# Nanobody design against a DUF2520 domain-containing protein

The target is a DUF2520 domain-containing protein from Bacillota.

Target sequence: TRVGVQQRPMCIRASAASVVSSNLVLGLINTSVTYLIQCGFTEKMAIEALYPLIEFNIRNIKEKGIIESLTGPVERCDISTIKGHCEVLSDEDRALYMLLSKNVLEIAMLKNINRDYSELEKYLGES

Starting nanobody, numbered sequentially rather than by an antibody scheme: QVQLVESGGGLVQAGGSLRLSCAASGSKFSINIMGWYRQAPGKERELVAAITMRLGLAYYADSVKGRFTISRDNAKNTVYLQMNSLKPEDTAVYYCAAKSRSDGPFYWGQGTQVTVSS

Computed backbone of the complex, before any changes:
């Protein structure tokens, strides 16, 4: 059986968590595919290019947990990269990117408890 | 300026439980992270658990995972450390810590002794 989920059938929070971690992830992947298509990829090429990144992320989460798996520009406090992304995203995609980045920043602050994230905190708080 | 007021330490037998509390006060409403460090005699201070105040995301050192639980009450600017299944190795002075800015220093409480007897 899928023991954990099946053992808690009436918990609305568990149901929401399942959707967030599976179905809503498809929404994020589709957004990524859409931007790659604008860069000249076919859909198939875009999925093939993204697949190793997605697979490594999932494997890392299982092996070492969410905090230690985090990489990328939020984790590195790379403001110029984040600003560059925000300039090319549509208004709706940028709002989602910024909101998720606020959550990711909290993961980063736990991963690197002594790193200076103040500039990024200010930038993401202004959205 | 942040002031931290700790409580809850004491002497307990192995296998027992204690609950530490730390209330933050001062003019800062933007405390980002609170947590607990501990220091045993002759050892460096080590992070035990931390929690982000906005989302409640928690970190635990491997040595305490499954036994300790950190929680927060944002209305009171207070964090709690529930310590279950205590072992003699958990004996240390436990310090509450808080950061209001990621580039700033930790603010520290004065520490509370936890002693676990066998």
């Amino acid at each position: 059986t899928r023991v954990g989920v099946q053992q808690r059938p009436m918990c609305i929070r568990a149901s929401a968590a399942s959707v967030v971690s599976s179905n809503l992830v498809l929404g994020l992947i589709n957004t990524s595919v859409t931007y790659l298509i604008q860069c000249g990829f076919t859909e198939k090429m875009a999925i093939e290019a993204l697949y190793p990144l997605i697979e490594f992320n999932i494997r890392n989460i299982k092996e070492k947990g969410i905090i230690e798996s985090l990489t990328g520009p939020v984790e590195r406090c790379d403001i110029s990269t984040i600003k560059g992304h925000c300039e090319v995203l549509s208004d709706e995609d940028r709002a989602l990117y910024m909101l998720l980045s606020k959550n990711v920043l909290e993961i980063a602050m736990l991963k690197n408890i002594n790193r200076d994230y103040s500039e990024l905190e200010k930038y993401l708080g202004e959205s | 300026q942040v002031q931290l007021v700790e409580s809850g330490g004491g002497l307990v037998q192995a296998g027992g439980s204690l609950r530490l509390s730390c209330a933050a006060s001062g003019s800062k409403f933007s405390i980002n992270i609170m947590g607990w460090y501990r220091q045993a005699p002759g050892k460096e201070r080590e992070l035990v658990a931390a929690i982000t105040m906005r989302l409640g995301l928690a970190y635990y050192a491997d040595s305490v995972k499954g036994r300790f639980t950190i929680s927060r009450d944002n209305a009171k600017n207070t964090v709690y450390l529930q310590m279950n299944s205590l072992k003699p190795e958990d004996t240390a002075v436990y310090y509450c810590a808080a950061k209001s800015r990621s580039d700033g220093p930790f603010y520290w409480g004065q520490g509370t002794q936890v002693t676990v007897s066998s």

All structures and binding outcomes here are computational predictions, and none has been measured.

## Round 1: Phe29→Ser/Ser102→Asp

Predicted binding after Phe29→Ser/Ser102→Asp is better than that of the starting nanobody. In CDR3, Ser102 rests against target Tyr117 and hydrogen-bonds to the backbone there and at Ser118, whereas Asp102 only grazes Ser118. Binder Lys99, however, gains a hydrogen bond to the backbone of target Arg115, which may compensate. CDR1 position 29 makes no lasting contact either way. This variant becomes the working design.

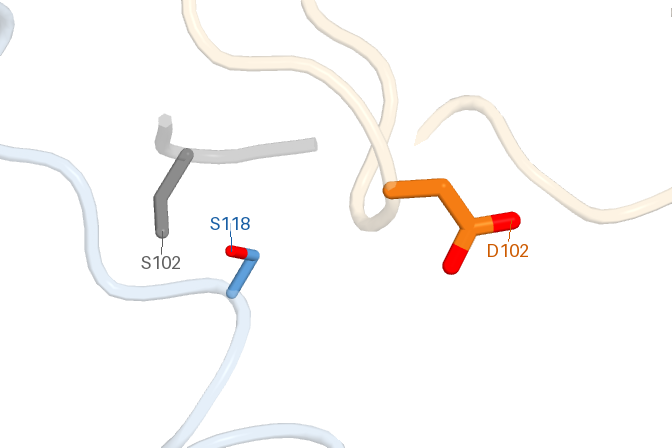
Ser102→Asp near target Ser118, with the old binder laid onto the new pose, the old side chain gray, the new one orange and the target blue. The close-ups each come from a single predicted structure, whose polar contacts are dashed; the description keeps to bonds found in a majority of the models.

## Round 2: Arg101→Lys/Asp103→Thr/Pro105→Glu

Modelled binding with Arg101→Lys/Asp103→Thr/Pro105→Glu improves. Within CDR3, Lys101 keeps a positive charge against target Glu121, Thr103 begins to brush target Asp116 and Ser118, and position 105 has no stable contact before or after. Binder Arg54 also regains packing against target Glu106. Removing an acid near target Asp116 may ease repulsion, though that change is not tested alone. All three enter the working design.

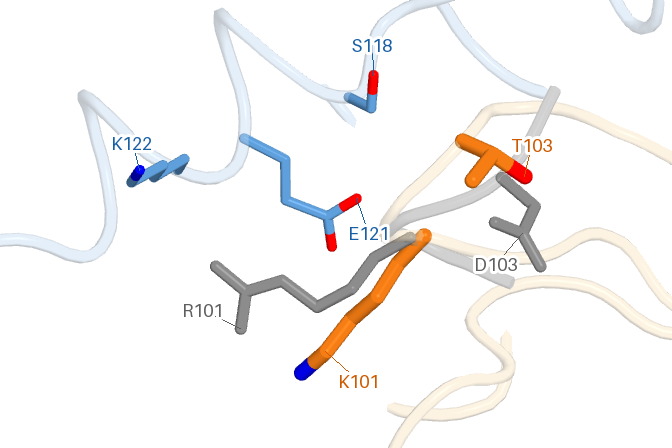
Arg101→Lys/Asp103→Thr with target Ser118, Glu121 and Lys122.

## Round 3: Leu55→Lys/Leu57→Val/Tyr59→Ser/Phe106→Tyr

The Leu55→Lys/Leu57→Val/Tyr59→Ser/Phe106→Tyr variant is predicted to bind worse. In CDR2, Lys55 holds on to target Glu106 but loses Asn103, Val57 trades target Glu106 and Ile107 for Leu110, and Ser59 loses target Ile67. In CDR3, Tyr106 adds a hydrogen bond to the backbone of target Ile113. Thinner nonpolar cover over the target's helices plausibly outweighs that gain, and the working design stays as it is.

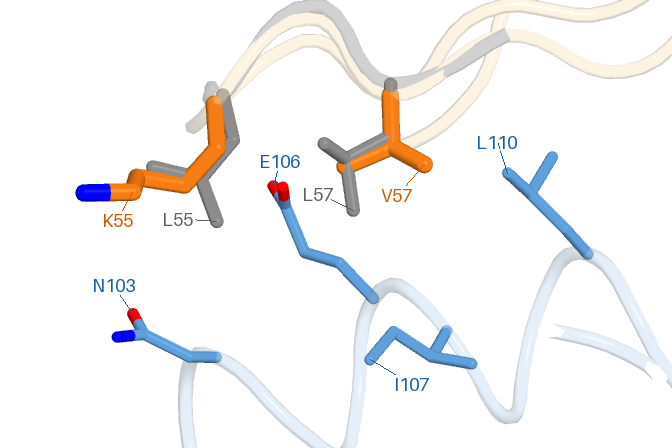
Leu55→Lys/Leu57→Val with target Asn103, Glu106, Ile107 and Leu110.

## Round 4: Leu55→Ile/Gly104→Asp

Computed binding after Leu55→Ile/Gly104→Asp is far worse than that of the working design. Binder Ile55 preserves leucine's contacts with target Asn103 and Glu106, but binder Arg54 and Leu57 lose their packing against that glutamate. In CDR3, Asp104 presses a negative charge against target Asp116, which glycine only skims. Both repulsion and looser CDR2 packing may contribute. Neither change is kept.

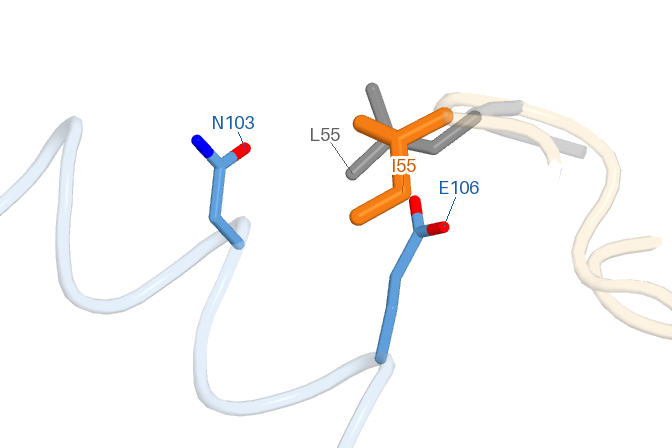
Leu55→Ile beside target Asn103 and Glu106.

## Round 5: Ala58→Phe/Gly104→His

Predicted binding with Ala58→Phe/Gly104→His worsens. In CDR2, Phe58 makes only glancing contact with target Ile67 and Leu110, as alanine does. Binder His104 reaches further than glycine, lying along the target loop from Asn114 to Asp116 and hydrogen-bonding to the Asn114 backbone. Meanwhile binder Tyr59 loses target Leu110. That loss, or the loss of glycine's backbone freedom, may cost more than the new contacts return. The pair is dropped.

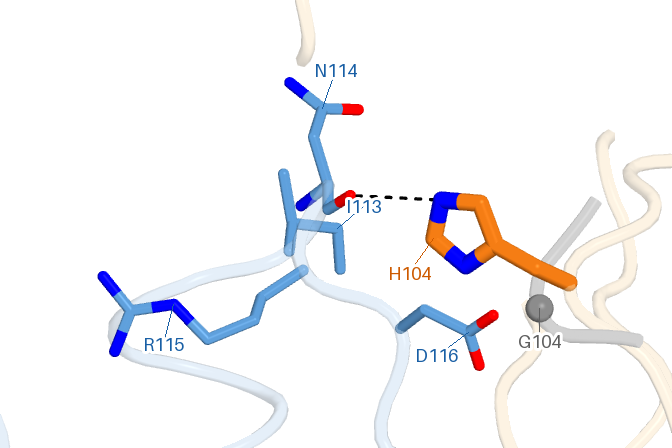
Gly104→His with target Ile113, Asn114, Arg115 and Asp116.

## Round 6: Asn32→Ile/Leu55→His/Thr103→Leu/Phe106→Asp

For the Asn32→Ile/Leu55→His/Thr103→Leu/Phe106→Asp variant, the modelled interface is much weaker. In CDR1, Ile32 still meets target Met109 but cannot make asparagine's hydrogen bond to target Glu121. His55 retains only faint contact with target Asn103 and Glu106. In CDR3, Leu103 remains marginal and Asp106 loses phenylalanine's light touch on the target. Binder Thr52 and Arg54 also lose hydrogen bonds, to target Glu106 and the Lys102 backbone respectively. The damage appears spread across the site, and nothing carries forward.

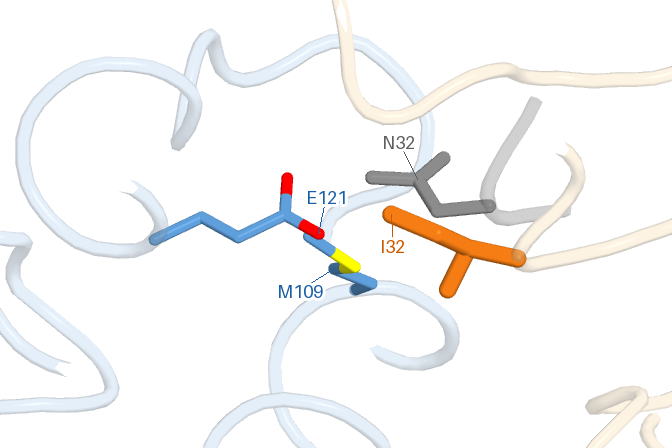
Asn32→Ile with target Met109 and Glu121.

## Round 7: Thr52→Ile/Arg54→Ser/Leu55→Pro/Tyr59→Leu

Binding after Thr52→Ile/Arg54→Ser/Leu55→Pro/Tyr59→Leu is expected to be far worse than that of the working design, which is retained. The variant cannot be placed reliably, so only the old contacts offer clues. Target Glu106 normally receives a hydrogen bond from binder Thr52, a salt bridge from Arg54 and a backbone hydrogen bond from Leu55. Isoleucine has no hydroxyl, serine no charge and proline no backbone NH, so this network probably collapses.

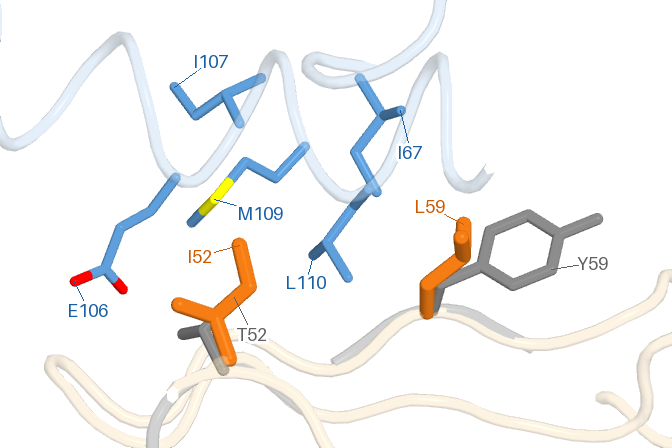
Thr52→Ile/Tyr59→Leu laid onto the earlier pose, with target Ile67, Glu106, Ile107, Met109 and Leu110.

## Round 8: Ile33→Ala/Arg54→Asn/Leu55→Ile/Phe106→His

Computed binding with Ile33→Ala/Arg54→Asn/Leu55→Ile/Phe106→His worsens sharply, and the pose is uncertain. In the working design, Ile33 lies against target Met109 and Ile113, while Arg54 links target Lys102, Asn103 and Glu106. Alanine would cover less of the nonpolar patch, and the shorter, neutral asparagine cannot form a salt bridge. These likely costs cannot be separated from those of the other changes, and the set is discarded.

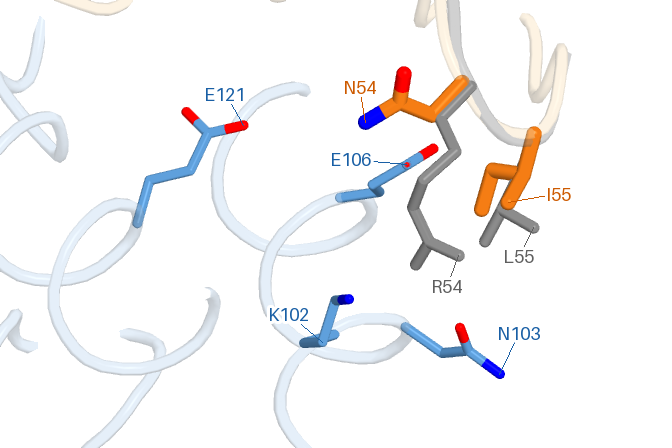
Arg54→Asn/Leu55→Ile laid onto the earlier pose, with target Lys102, Asn103, Glu106 and Glu121.

## Round 9: Asn32→Leu/Leu55→Tyr/Gly56→Leu/Phe106→Val

The Asn32→Leu/Leu55→Tyr/Gly56→Leu/Phe106→Val variant is predicted to bind far worse, and no dependable arrangement emerges. Binder Leu55 fits against target Asn103 and Glu106, with Gly56 just reaching the latter, so enlarging both could crowd the helix. Leu32 also lacks the amide that bonds to target Glu121. Binder Phe106 has only slight contacts to lose. The working design stands.

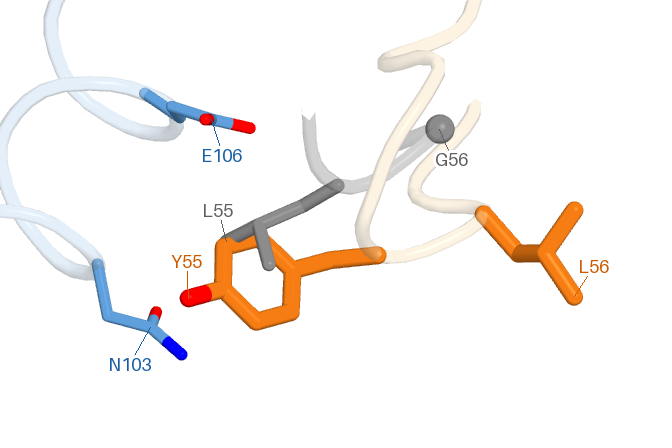
Leu55→Tyr/Gly56→Leu beside target Asn103 and Glu106.

## Round 10: Asn32→Leu/Thr52→Glu/Arg54→Tyr/Phe106→Tyr

Modelled binding after Asn32→Leu/Thr52→Glu/Arg54→Tyr/Phe106→Tyr falls far below that of the working design, and the new contacts cannot be read with confidence. In the old pose, binder Glu52 would put an acid where threonine donates a hydrogen bond to target Glu106, just as Tyr54 removes the balancing positive charge. The bond from binder Asn32 to target Glu121 would go too. None of these changes is adopted.

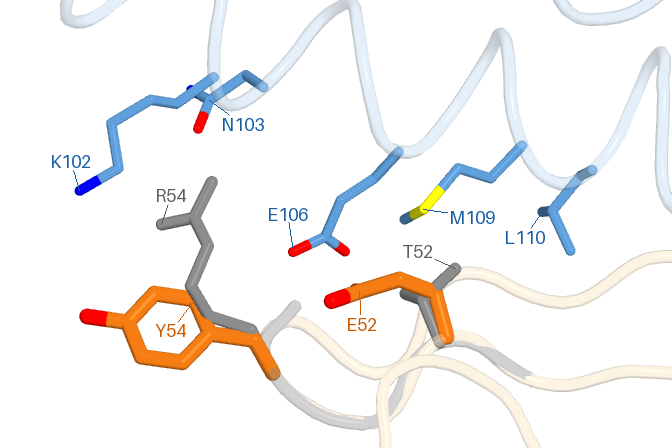
Thr52→Glu/Arg54→Tyr laid onto the earlier pose, with target Lys102, Asn103, Glu106, Met109 and Leu110.

## Round 11: Gly56→Pro/Tyr59→Phe/Lys99→Tyr/Thr103→Ser

Predicted binding with Gly56→Pro/Tyr59→Phe/Lys99→Tyr/Thr103→Ser worsens greatly, leaving the binder's placement unresolved. Phe59 keeps the ring that meets target Ile67 and Leu110, and binder Ser103 is a mild change at a marginal contact. The likelier causes are Pro56, which may distort the CDR2 turn, and Tyr99, which removes the amine that bonds to the backbone of target Ile113 and Arg115. The variant is set aside.

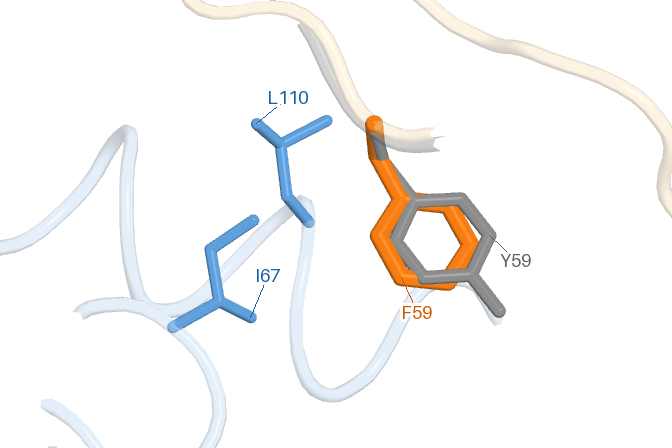
Tyr59→Phe laid onto the earlier pose, with target Ile67 and Leu110.

## Round 12: Thr52→Val/Gly56→Asp

For the Thr52→Val/Gly56→Asp variant, the computed interface is far weaker and its geometry doubtful. Valine is close to threonine in shape but lacks the hydroxyl that bonds to target Glu106. Asp56 adds negative charge where glycine skirts the same glutamate. Either could destabilize the CDR2 contact, and neither is kept.

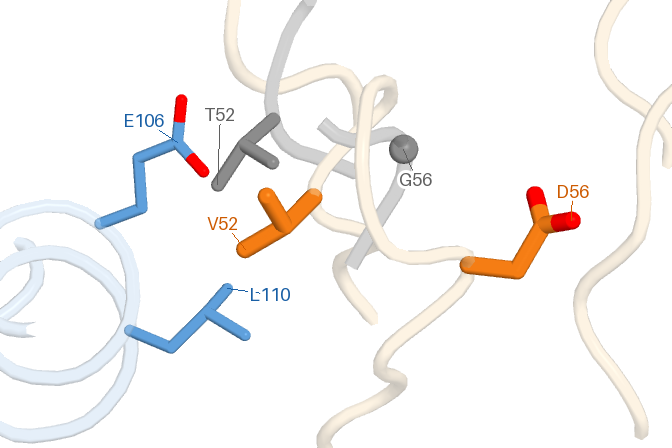
Thr52→Val/Gly56→Asp with target Glu106 and Leu110.

## Round 13: Lys28→Val/Ile33→Leu/Met53→Ile/Ala58→Thr

Predicted binding after Lys28→Val/Ile33→Leu/Met53→Ile/Ala58→Thr is better than that of the working design. Binder Leu33 stays against target Ile113 but gives up Met109. Thr58, like alanine, only brushes target Ile67 and Leu110, and binder positions 28 and 53 make no persistent contact before or after. The contacts do not explain the gain. All four changes join the working design.

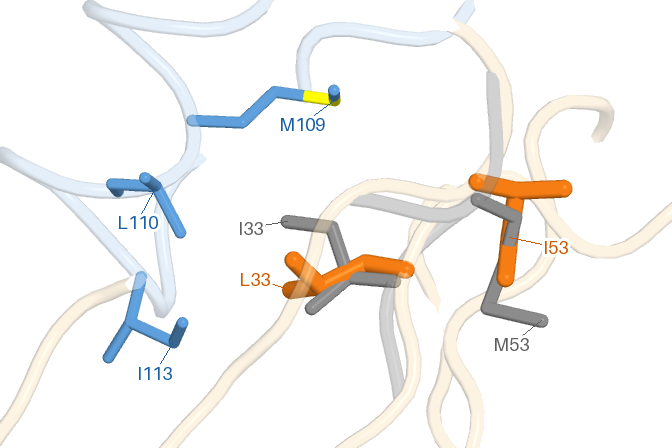
Ile33→Leu/Met53→Ile with target Met109, Leu110 and Ile113.

## Round 14: Thr52→Glu/Tyr59→Ile/Lys101→Leu

Modelled binding with Thr52→Glu/Tyr59→Ile/Lys101→Leu worsens steeply, with no trustworthy pose. Binder Glu52 would again confront target Glu106 with a like charge in place of a hydrogen bond. Ile59 removes the ring resting on target Leu110, and Leu101 removes the positive charge beside target Glu121. Any of these could contribute, and the working design is unchanged.

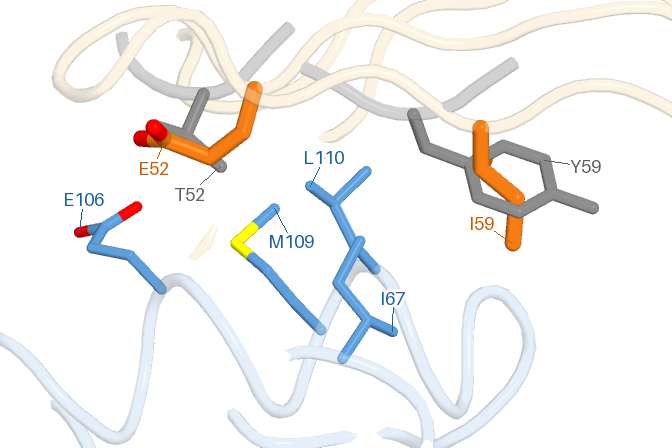
Thr52→Glu/Tyr59→Ile with target Ile67, Glu106, Met109 and Leu110.

## Round 15: Leu55→Phe/Tyr59→Asn/Gly104→Asn

The Leu55→Phe/Tyr59→Asn/Gly104→Asn variant is expected to bind worse. Each new side chain adds contact: Phe55 reaches target Lys102, Asn59 reaches target Ile67, and Asn104 meets target Asp116 and bonds to the Asn114 backbone. Binder Arg54, however, loses its salt bridge to target Glu106 and its hydrogen bonds to Lys102 and Asn103. It gains a backbone bond to Glu106 but sits near the positive charge of Lys102. This disturbance probably outweighs the additions, and the changes are dropped.

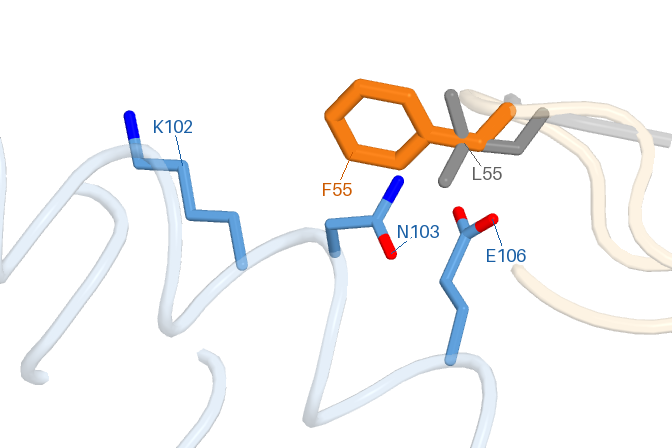
Leu55→Phe with target Lys102, Asn103 and Glu106.

## Round 16: Ala50→Asn/Leu57→Ile

Computed binding after Ala50→Asn/Leu57→Ile is worse than that of the working design. Binder Ile57 leaves target Glu106 and Ile107 for Leu110, as Val57 does in round 3, suggesting that β-branched side chains fit less well here. Asn50 keeps alanine's faint contact with target Leu110 and Ile113 but brings a polar group to that nonpolar patch. Target Ile113 loses binder framework residue Leu47 and picks up binder Phe106. Neither change is retained.

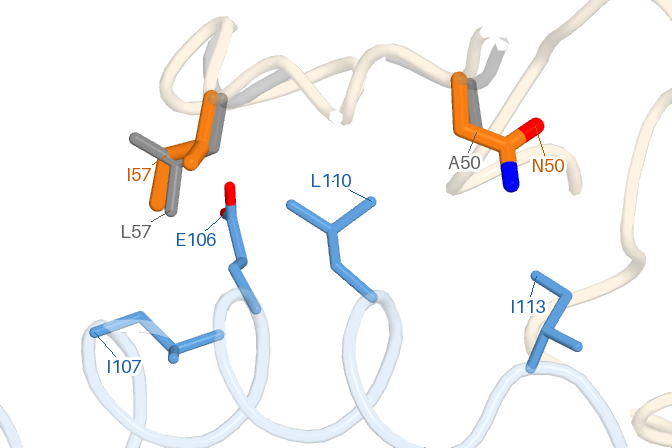
Ala50→Asn/Leu57→Ile with target Glu106, Ile107, Leu110 and Ile113.

## Round 17: Lys101→Arg/Gly104→Arg

Predicted binding with Lys101→Arg/Gly104→Arg worsens. Binder Arg101 adds a salt bridge to the existing contact with target Glu121, Arg104 settles against target Asp116, and binder Thr52 gains target Met109. These contacts look favorable and do not account for the result. Every replacement of Gly104 appears in a poorer variant regardless of charge, so CDR3 may need glycine's flexibility. The pair is not kept.

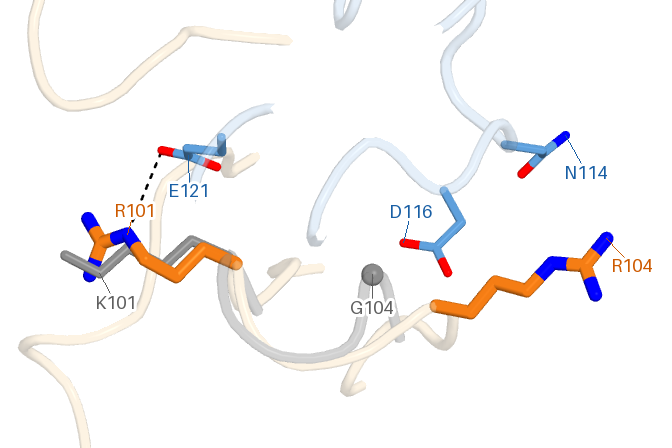
Lys101→Arg/Gly104→Arg with target Asn114, Asp116 and Glu121.

## The resulting design

The best design overall is the working design from round 13, which combines the changes of rounds 1, 2 and 13. It is predicted to bind far better than the starting nanobody, and its interface is modelled with confidence.

Final sequence: QVQLVESGGGLVQAGGSLRLSCAASGSVSSINLMGWYRQAPGKERELVAAITIRLGLTYYADSVKGRFTISRDNAKNTVYLQMNSLKPEDTAVYYCAAKSKDTGEFYWGQGTQVTVSS

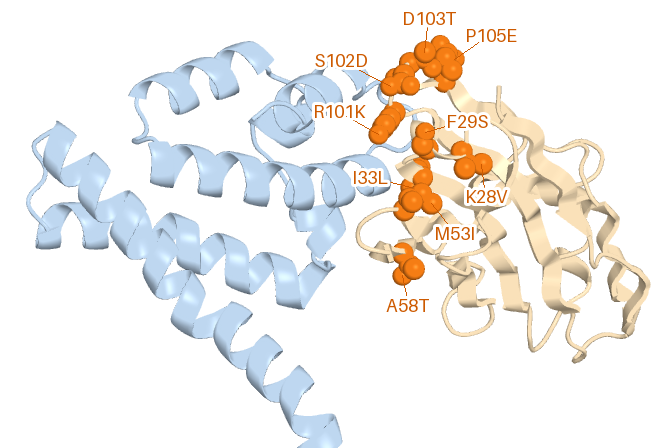
The whole final complex, with the target pale blue, the binder pale orange and side chains that differ from the start as orange spheres.

## What this target wants from a binder

The predictions favor, above all, a CDR2 that satisfies target Glu106: a small hydroxyl donor at Thr52, a long positive side chain at Arg54 and an available backbone NH at Leu55, with glycine next to it at 56. Around this polar center they favor nonpolar cover, with binder Leu55 on target Asn103 and Glu106, Leu57 on target Ile107, Tyr59 on target Leu110, and Leu33 and Leu47 on target Ile113.

On the other side of the site, the favored binder offers target Glu121 an amide at Asn32 and a nearby positive charge at Lys101. Its Lys99 donates hydrogen bonds to the target backbone at Ile113 and Arg115.

The predictions argue against acids facing target Glu106 or Asp116, β-branching at binder position 57, and replacing binder Thr52, Arg54, Leu55, Gly56 or Gly104. Because changes always come in groups, these preferences are inferences. Added contacts alone are a poor guide: the predicted gains come from changes mostly at the rim of the interface that leave the network around target Glu106 intact.